Designing a minibinder against an ASCH domain-containing protein

How can a binder cover a helix whose exposed alanines and leucines lie among polar and charged groups? This site on an ASCH domain-containing protein poses that problem: burying nonpolar surface is generally favorable, but polar groups that lose water need new partners.

Target sequence: MWPRIGGLRTLALGNPGEMRANLNALVLAGVKTATAGLLTDEYATENEELEHVGERLALVDDHDALLGVVEVTGVEVVRFADVPWEFARAEGEGDRSIEEWREGHRRYWTGVGFPVDDDSQVVCIRFRLVSAGDGGIATGDLGT

Starting binder, a helical protein of 68 residues: ETEREKRERRFEEYIRSMDPEELVGLFLFVRDLLKNNGSEHAEQLRILIKFARKELARRGLLDEVIKQ

In silico complex, binder last:
């Protein structure tokens, strides 16, 4: 199961290190408003249910420090071959076509040990960065 | 404080906390995004790279990075 911070599921983007730092920066800048996960390899095997609209997630760095909170605005499960270009644009990661998005994500998921084909089920999560109050959440614990 | 100002403060704090290698990587990543496909998010990306550049300069790392 994924970690919880203050009762919120964590959103840990991409691989730790430079990739995660880049993706987190895009979320904090308002450029990245979507993320994709594999239903089987990333949800079911972790015993995690789908997110739901209105759910809040804790955006974290490699040390589980809270960087911000996002609110889920959309949840769809589609075949890998059917992921729409509008979703890929919302991910904000610089893909110039849905074909580039597929190539990059196939490479990413293969690289972490999750083979992908056209029928693999992709959880497409849309979200927005929430205007959190300042102060006591800078260290990654929403519940303190 | 506006929503834009809150967002900018939050990612400025994030940038200041980054390891030097991550910060260099971020600068190069955003520079490439702006070169390849910038119109949809160009305003946000220009703000992001502005803060990353400023922090690299503060750390004395900017000259080395812009050679790349």
């Amino acid at each position: 199961m994924w970690p919880r911070i203050g009762g919120l599921r964590t959103l840990a983007l991409g691989n730790p290190g430079e990739m995660r730092a880049n993706l987190n920066a895009l979320v904090l800048a308002g450029v990245k408003t979507a993320t994709a996960g594999l239903l089987t390899d990333e949800y079911a095997t972790e015993n995690e249910e789908l997110e739901h609209v209105g759910e809040r997630l804790a955006l974290v760095d490699d040390h589980d420090a809270l960087l911000g909170v996002v609110e889920v605005t959309g949840v769809e499960v589609v075949r890998f071959a059917d992921v729409p270009w509008e979703f890929a644009r919302a991910e904000g990661e610089g893909d110039r076509s849905i074909e580039e998005w597929r190539e990059g994500h196939r490479r990413y998921w293969t690289g972490v040990g999750f083979p992908v084909d056209d029928d693999s089920q992709v959880v497409c999560i849309r979200f927005r960065l929430v205007s959190a109050g300042d102060g006591g959440i800078a260290t990654g614990d929403l519940g303190t | 404080e506006t929503e834009r100002e809150k967002r900018e403060r939050r990612f400025e704090e994030y940038i200041r906390s980054m390891d030097p290698e991550e910060l260099v990587g971020l600068f190069l990543f955003v520079r490439d995004l702006l070169k390849n496909n910038g119109s949809e998010h160009a305003e946000q990306l220009r703000i992001l790279i502005k803060f990353a550049r400023k922090e690299l300069a503060r750390r004395g790392l900017l000259d080395e990075v812009i050679k790349q």

All structures and outcomes here are model predictions, and none has been checked by experiment. Each mutant is made from the best design so far, the incumbent, and compared with it. Target residues are labelled "target"; all others belong to the binder.

1. What is the predicted net effect on binding of L26→M + E40→F? In the starting design, L26 on helix 2 rests against target N22 and A25, and loop residue E40 forms a salt bridge with target R89. Result: A net loss. M26 keeps only target A25, while F40 lies against target W85 and R89. New hydrogen bonds appear elsewhere. Other mutants lose the salt bridge harmlessly, so reduced packing at 26 or the phenyl ring itself may be responsible.

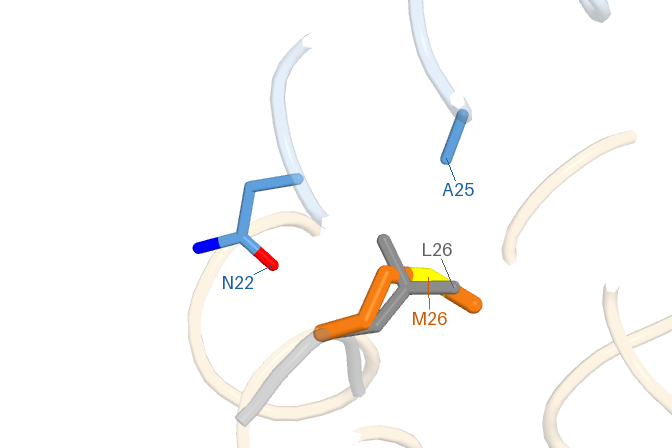
L26→M beside target N22 and A25, with the old side chain gray, the new one orange and target residues blue. The close-ups each come from a single predicted structure, whose polar contacts are dashed; the text follows the consensus of the predictions, so the two can differ.

2. Is E3→N + R7→E + F29→N predicted to raise binding? On helix 1, E3 hydrogen-bonds to target S131 and R7 meets target L129; on helix 2, F29 covers target N22 and L26. Result: No; it is predicted to lower it sharply. The mutant cannot be placed reliably on the target. Trading an aromatic ring for a small amide plausibly removes important packing, though the three effects cannot be separated.

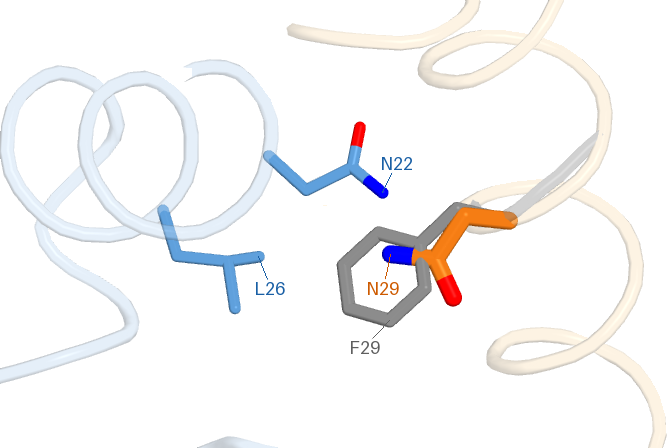
F29→N, overlaid on the incumbent's pose, with target N22 and L26.

3. Is R7→N + L26→D harmful or helpful to the modelled complex? R7 touches target L129, and L26 sits against target N22 and A25. Result: Very harmful. No dependable binding arrangement emerges. Aspartate at 26 is the likelier cause, since burying a carboxylate against alanine strips away its water without supplying a countercharge.

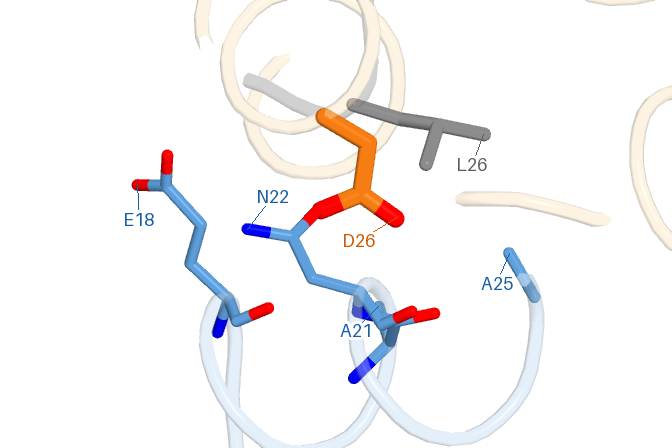
L26→D, overlaid on the incumbent's pose, with target E18, A21, N22 and A25.

4. What is your best estimate: does R7→K + F29→Y strengthen, weaken or preserve predicted binding? R7 contacts target L129, and F29 lies over target N22 and L26. Result: Preserves it, by this estimate, and the incumbent stays. Y29 keeps both partners, K7 has no lasting contact, and L48 gains target A29. Tyrosine probably fits because it retains a ring of the same size.

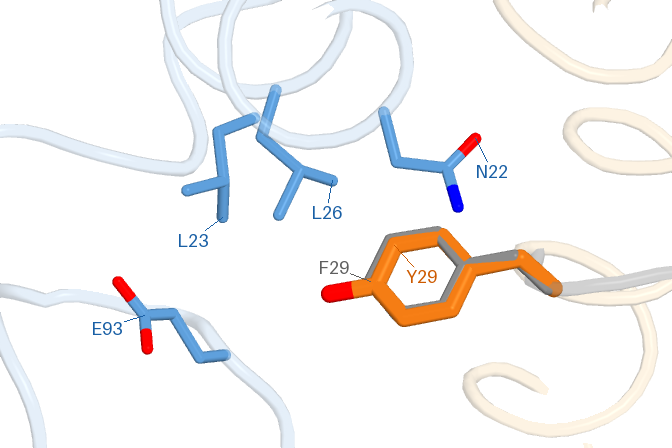
F29→Y with target N22, L23, L26 and E93.

5. What is the computed net effect on binding of R7→W + F29→W? Again, the old residues touch target L129 and target N22 and L26, respectively. Result: A large net loss. W7 meets target L28 and A29 and hydrogen-bonds to the backbone of target L28, while W29 keeps the old partners and adds target E93. These contacts do not explain the loss, although bulky indoles may be hard to accommodate.

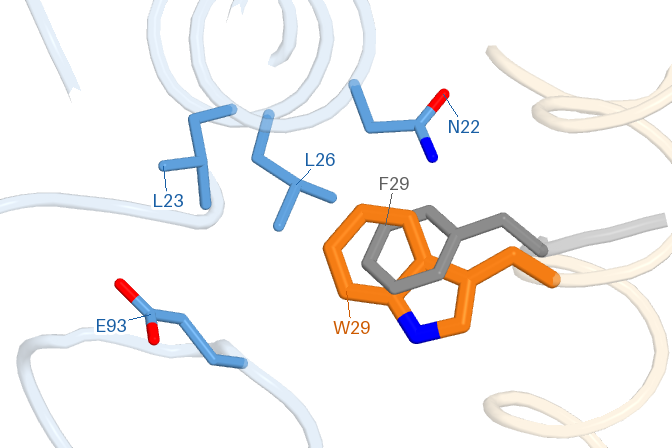
F29→W with target N22, L23, L26 and E93.

6. Is E22→M + F29→L + L33→S expected to raise binding? All lie on helix 2: E22 touches target A21 near the like-charged target D62, F29 covers target N22 and L26, and L33 grazes target L26, E93 and G94. Result: No; expected binding falls steeply. The model finds no convincing placement. Shrinking two nonpolar side chains a helical turn apart may cost more than removing charge repulsion gains.

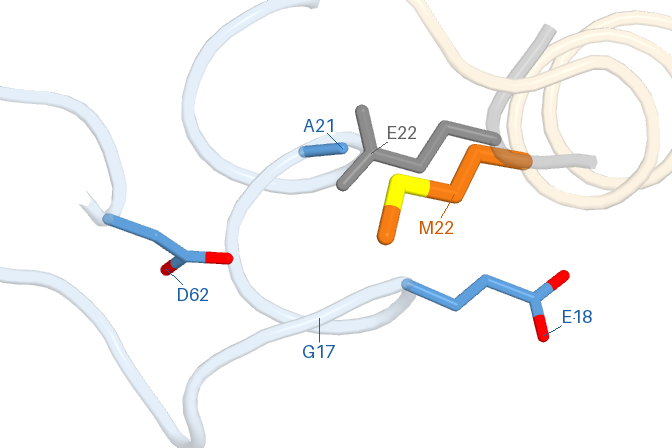
E22→M with target G17, E18, A21 and D62.

7. Is E3→T + E40→H + L45→A harmful or helpful to the predicted complex? E3 hydrogen-bonds to target S131, E40 pairs with target R89, and L45 on helix 3 leans on target V31. Result: Severely harmful. The new contacts are too uncertain to describe. Because position 40 accepts several other residues, suspicion falls on the shortened side chain at 45, though position 3 may contribute.

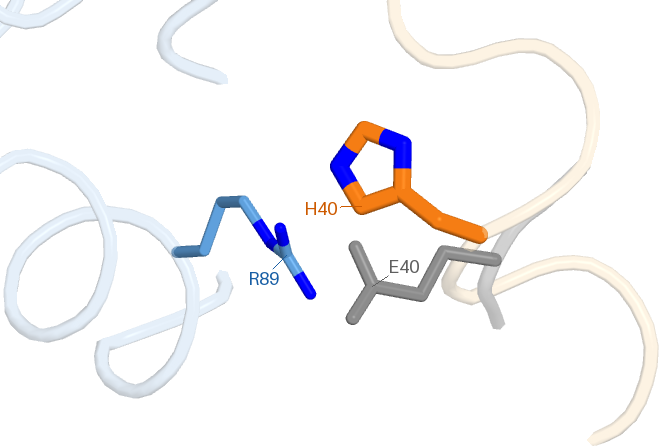
E40→H with target R89.

8. Would you estimate that R10→M + Y14→H + L45→M strengthens, weakens or preserves modelled binding? R10 touches target L28, and L45 target V31. Y14 on helix 1 nestles among target N24, A25, L28 and L67 and hydrogen-bonds to the backbone of target A21. Result: Weakens it greatly, by this estimate. No trustworthy arrangement is found. Histidine probably cannot match tyrosine's reach and packing, but either methionine could share the blame.

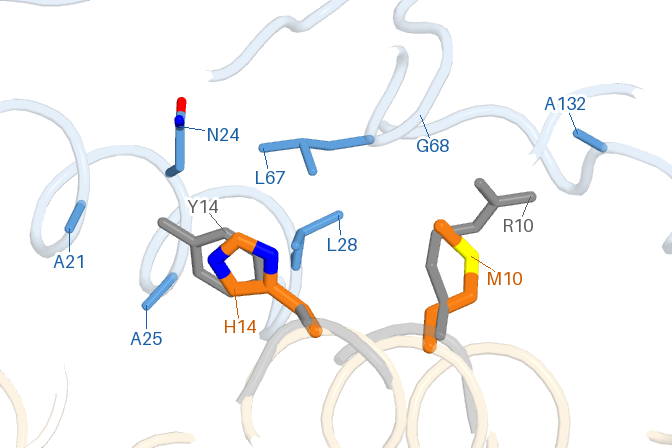
Y14→H + R10→M, overlaid on the incumbent's pose, with target A21, N24, A25, L28, L67 and A132.

9. What is the predicted net effect on binding of E22→N + N36→K + H41→N? E22 touches target A21 near target D62, N36 on helix 2 brushes target R96, and loop residue H41 meets target V31. Result: A net gain, and all three substitutions enter the incumbent. Binder N22 keeps target A21 and hydrogen-bonds to the backbone of target E18. K36 hydrogen-bonds to target G94 and R96 through backbone groups and lies along the latter, while N41 keeps target V31. Relief of acid-to-acid repulsion and the added hydrogen bonds are both plausible causes.

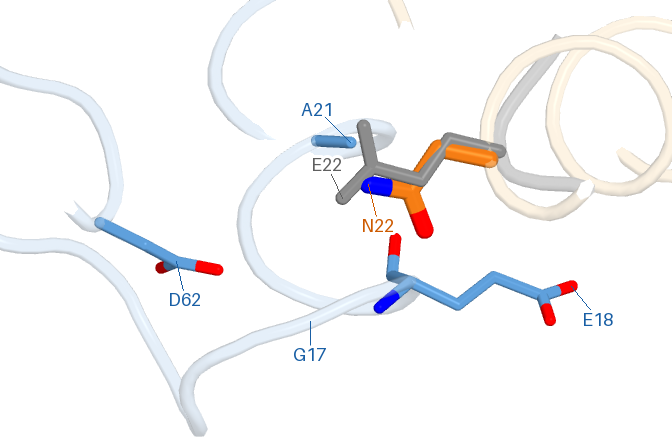
E22→N with target G17, E18, A21 and D62.

10. Does F11→L + G25→S raise computed binding? F11 on helix 1 covers target L28 and A29, while G25 on helix 2 scarcely reaches target E18 and N22. Result: It does, and both substitutions are carried forward. L11 keeps the same partners, S25 touches target E18 and hydrogen-bonds to target N22, and L48 gains target A29. Serine may satisfy the target's amide, and leucine may let the helices settle closer; neither is tested alone.

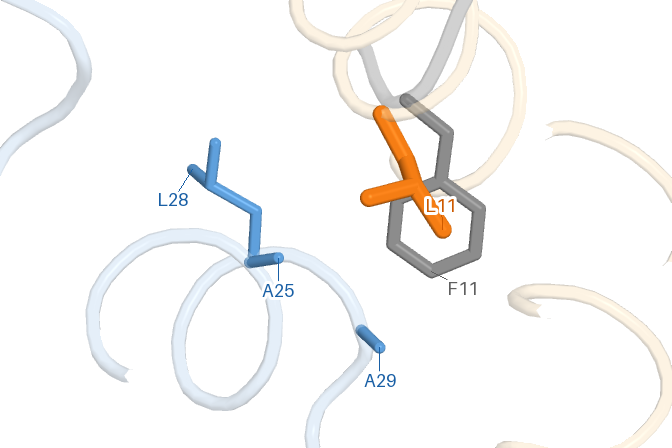
F11→L with target A25, L28 and A29.

11. Is R10→A + L11→R + N41→L harmful or helpful to the modelled complex? R10 now spans target L28, L129 and A132 and hydrogen-bonds to the backbone of target V130. L11 covers target L28 and A29, and N41 touches target V31. Result: Harmful. A10 retains only target A132 and R11 only target A29, while L41 keeps target V31. E3 also loses its hydrogen bond. Withdrawing two side chains from the nonpolar target L28 is a likely cost.

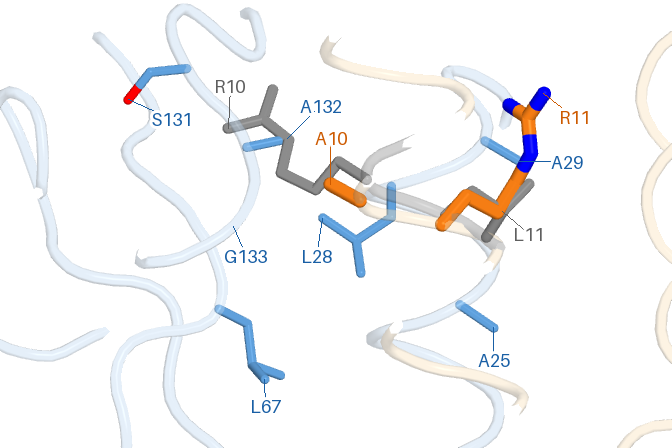
R10→A + L11→R with target A25, L28, A29, L67, S131 and A132.

12. By your estimate, does Q44→M + L48→I strengthen, weaken or preserve predicted binding? On helix 3, Q44 meets target V31, and L48 meets target A25 and A29. Result: Preserves it, so the incumbent stands. Both new side chains settle on target A29. M18 gains target A21 while R10 loses target L129, suggesting that small packing changes roughly cancel.

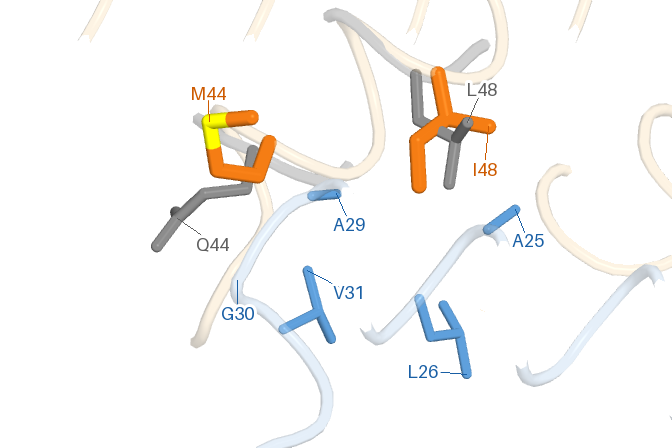
L48→I + Q44→M with target A25, L26, A29, G30 and V31.

13. What net effect on binding is expected from E40→I + Q44→M + L48→V? E40 pairs with target R89, Q44 touches target V31, and L48 reaches target A25 and A29. Result: Essentially none, and nothing is adopted. I40 has no persistent partner, M44 meets target A29, and V48 only skims it. K36 gains a salt bridge to target E100, though it also nears the like-charged target R96. The lost contacts may be minor or compensated.

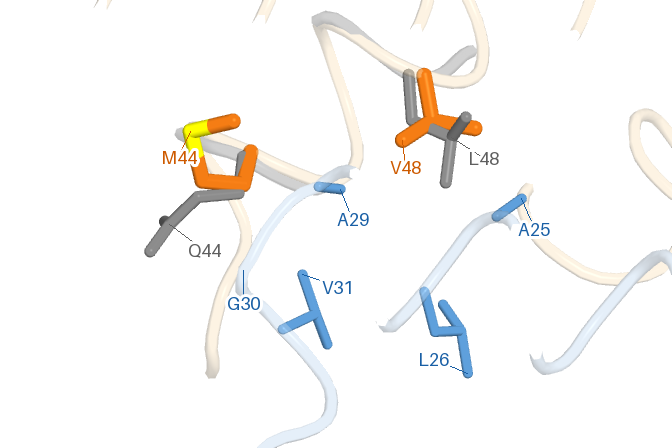
Q44→M + L48→V with target A25, L26, A29, G30 and V31.

14. Does N41→H + E64→I raise predicted binding? N41 rests on target V31, whereas E64 on helix 4 makes no consistent contact. Result: It doesn't; predicted binding is flat, and the incumbent remains. H41 still touches target V31, and I64 finds no steady partner. Restoring histidine at little apparent cost suggests that mutant 9 owes its gain mainly to position 22 or 36.

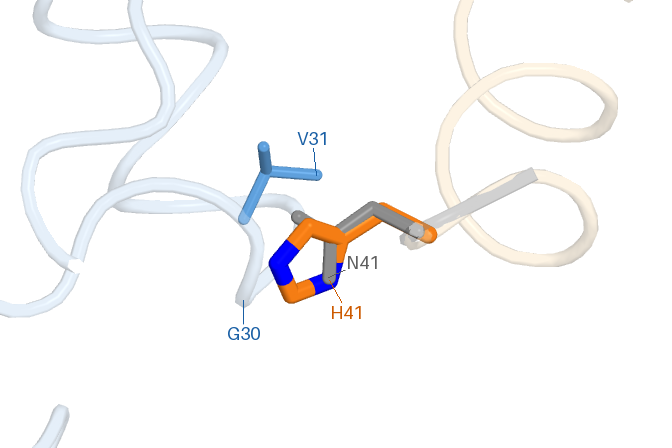
N41→H with target G30 and V31.

15. Is Y14→S + N22→T + S25→Y harmful or helpful to the computed complex? Y14 contacts target A21, N24, A25, L28 and L67, binder N22 touches target A21, and S25 engages target E18 and N22. Result: Strongly harmful. S14 merely grazes target L28, T22 shifts to target E18, and Y25 keeps both neighbors but loses the hydrogen bond. R10 also parts from target L28 and L129. Removing the ring at 14 probably matters most, consistent with mutant 8, although neither mutant isolates it.

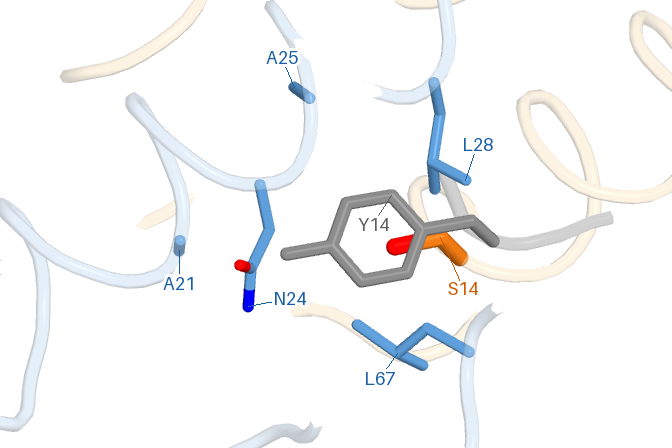
Y14→S with target A21, N24, A25, L28 and L67.

16. What is your estimate for R7→S + E40→R + Q44→P: is modelled binding strengthened, weakened or preserved? R7 now only brushes target L28, A29, G30 and L129; E40 pairs with target R89, and Q44 meets target V31. Result: Preserved, with no change of incumbent. S7 lightly touches target L28, R40 hydrogen-bonds to the backbone of target D95, and P44 keeps target V31. The salt bridge appears dispensable, and proline may be tolerated because it lies early in its helix.

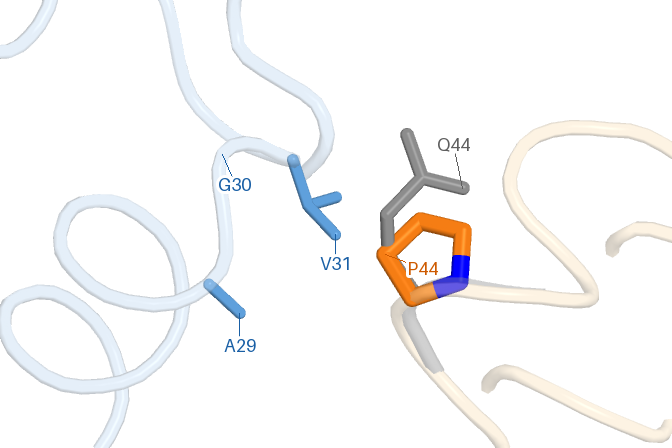
Q44→P with target A29, G30 and V31.

17. What is the predicted net effect on binding of S25→E + E40→Q + L48→I? S25 touches target E18 and hydrogen-bonds to target N22, E40 pairs with target R89, and L48 covers target A25 and A29. Result: No appreciable effect, so the incumbent is kept. E25 loses the hydrogen bond and sits against the like-charged target E18, while I48 retains target A29. Q40 lies against target R89 and hydrogen-bonds to its backbone, which may compensate, but the contacts do not fully explain this tolerance.

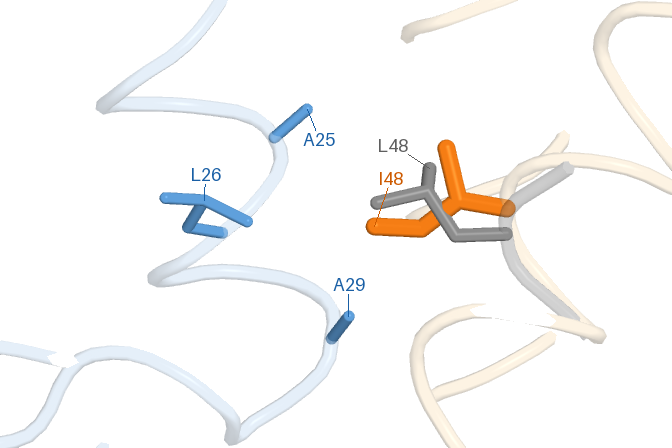
L48→I with target A25, L26 and A29.

The best design overall is mutant 10, which carries F11→L + E22→N + G25→S + N36→K + H41→N and is predicted to bind far better than the starting design.

Final sequence: ETEREKRERRLEEYIRSMDPENLVSLFLFVRDLLKKNGSENAEQLRILIKFARKELARRGLLDEVIKQ

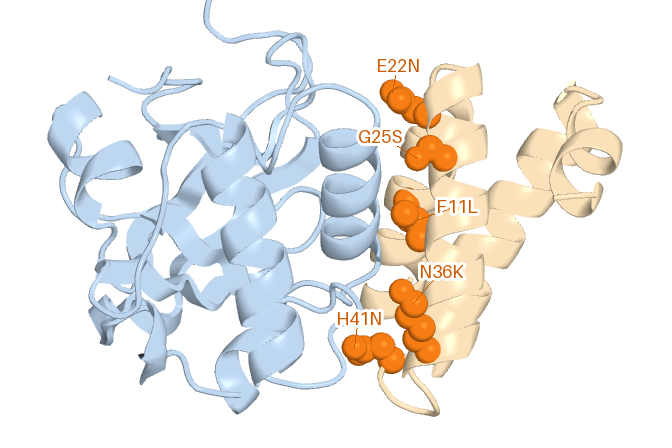
The whole final complex, with the target pale blue, the binder pale orange and side chains that differ from the start as orange spheres.

The predictions favor a binder that covers target A25, L26, L28, A29 and V31 with well-fitted nonpolar groups. Tyrosine at 14 and phenylalanine or tyrosine at 29 appear central, supported by leucines at 11, 26, 33 and 45 and a long arginine at 10. At the polar edge, the favored design has a neutral amide at 22 and a small hydrogen-bonding side chain at 25. It also carries lysine at 36, although that residue's contacts do not persist in the final model. Positions 7, 40, 41, 44 and 48 each accept some variation.

The predictions argue against shrinking the rings at 14 and 29, introducing tryptophans at 7 and 29 together, placing charge at 11 or 26, and trimming 10 or 45 to alanine. Because every mutant combines substitutions, each of these preferences remains an inference.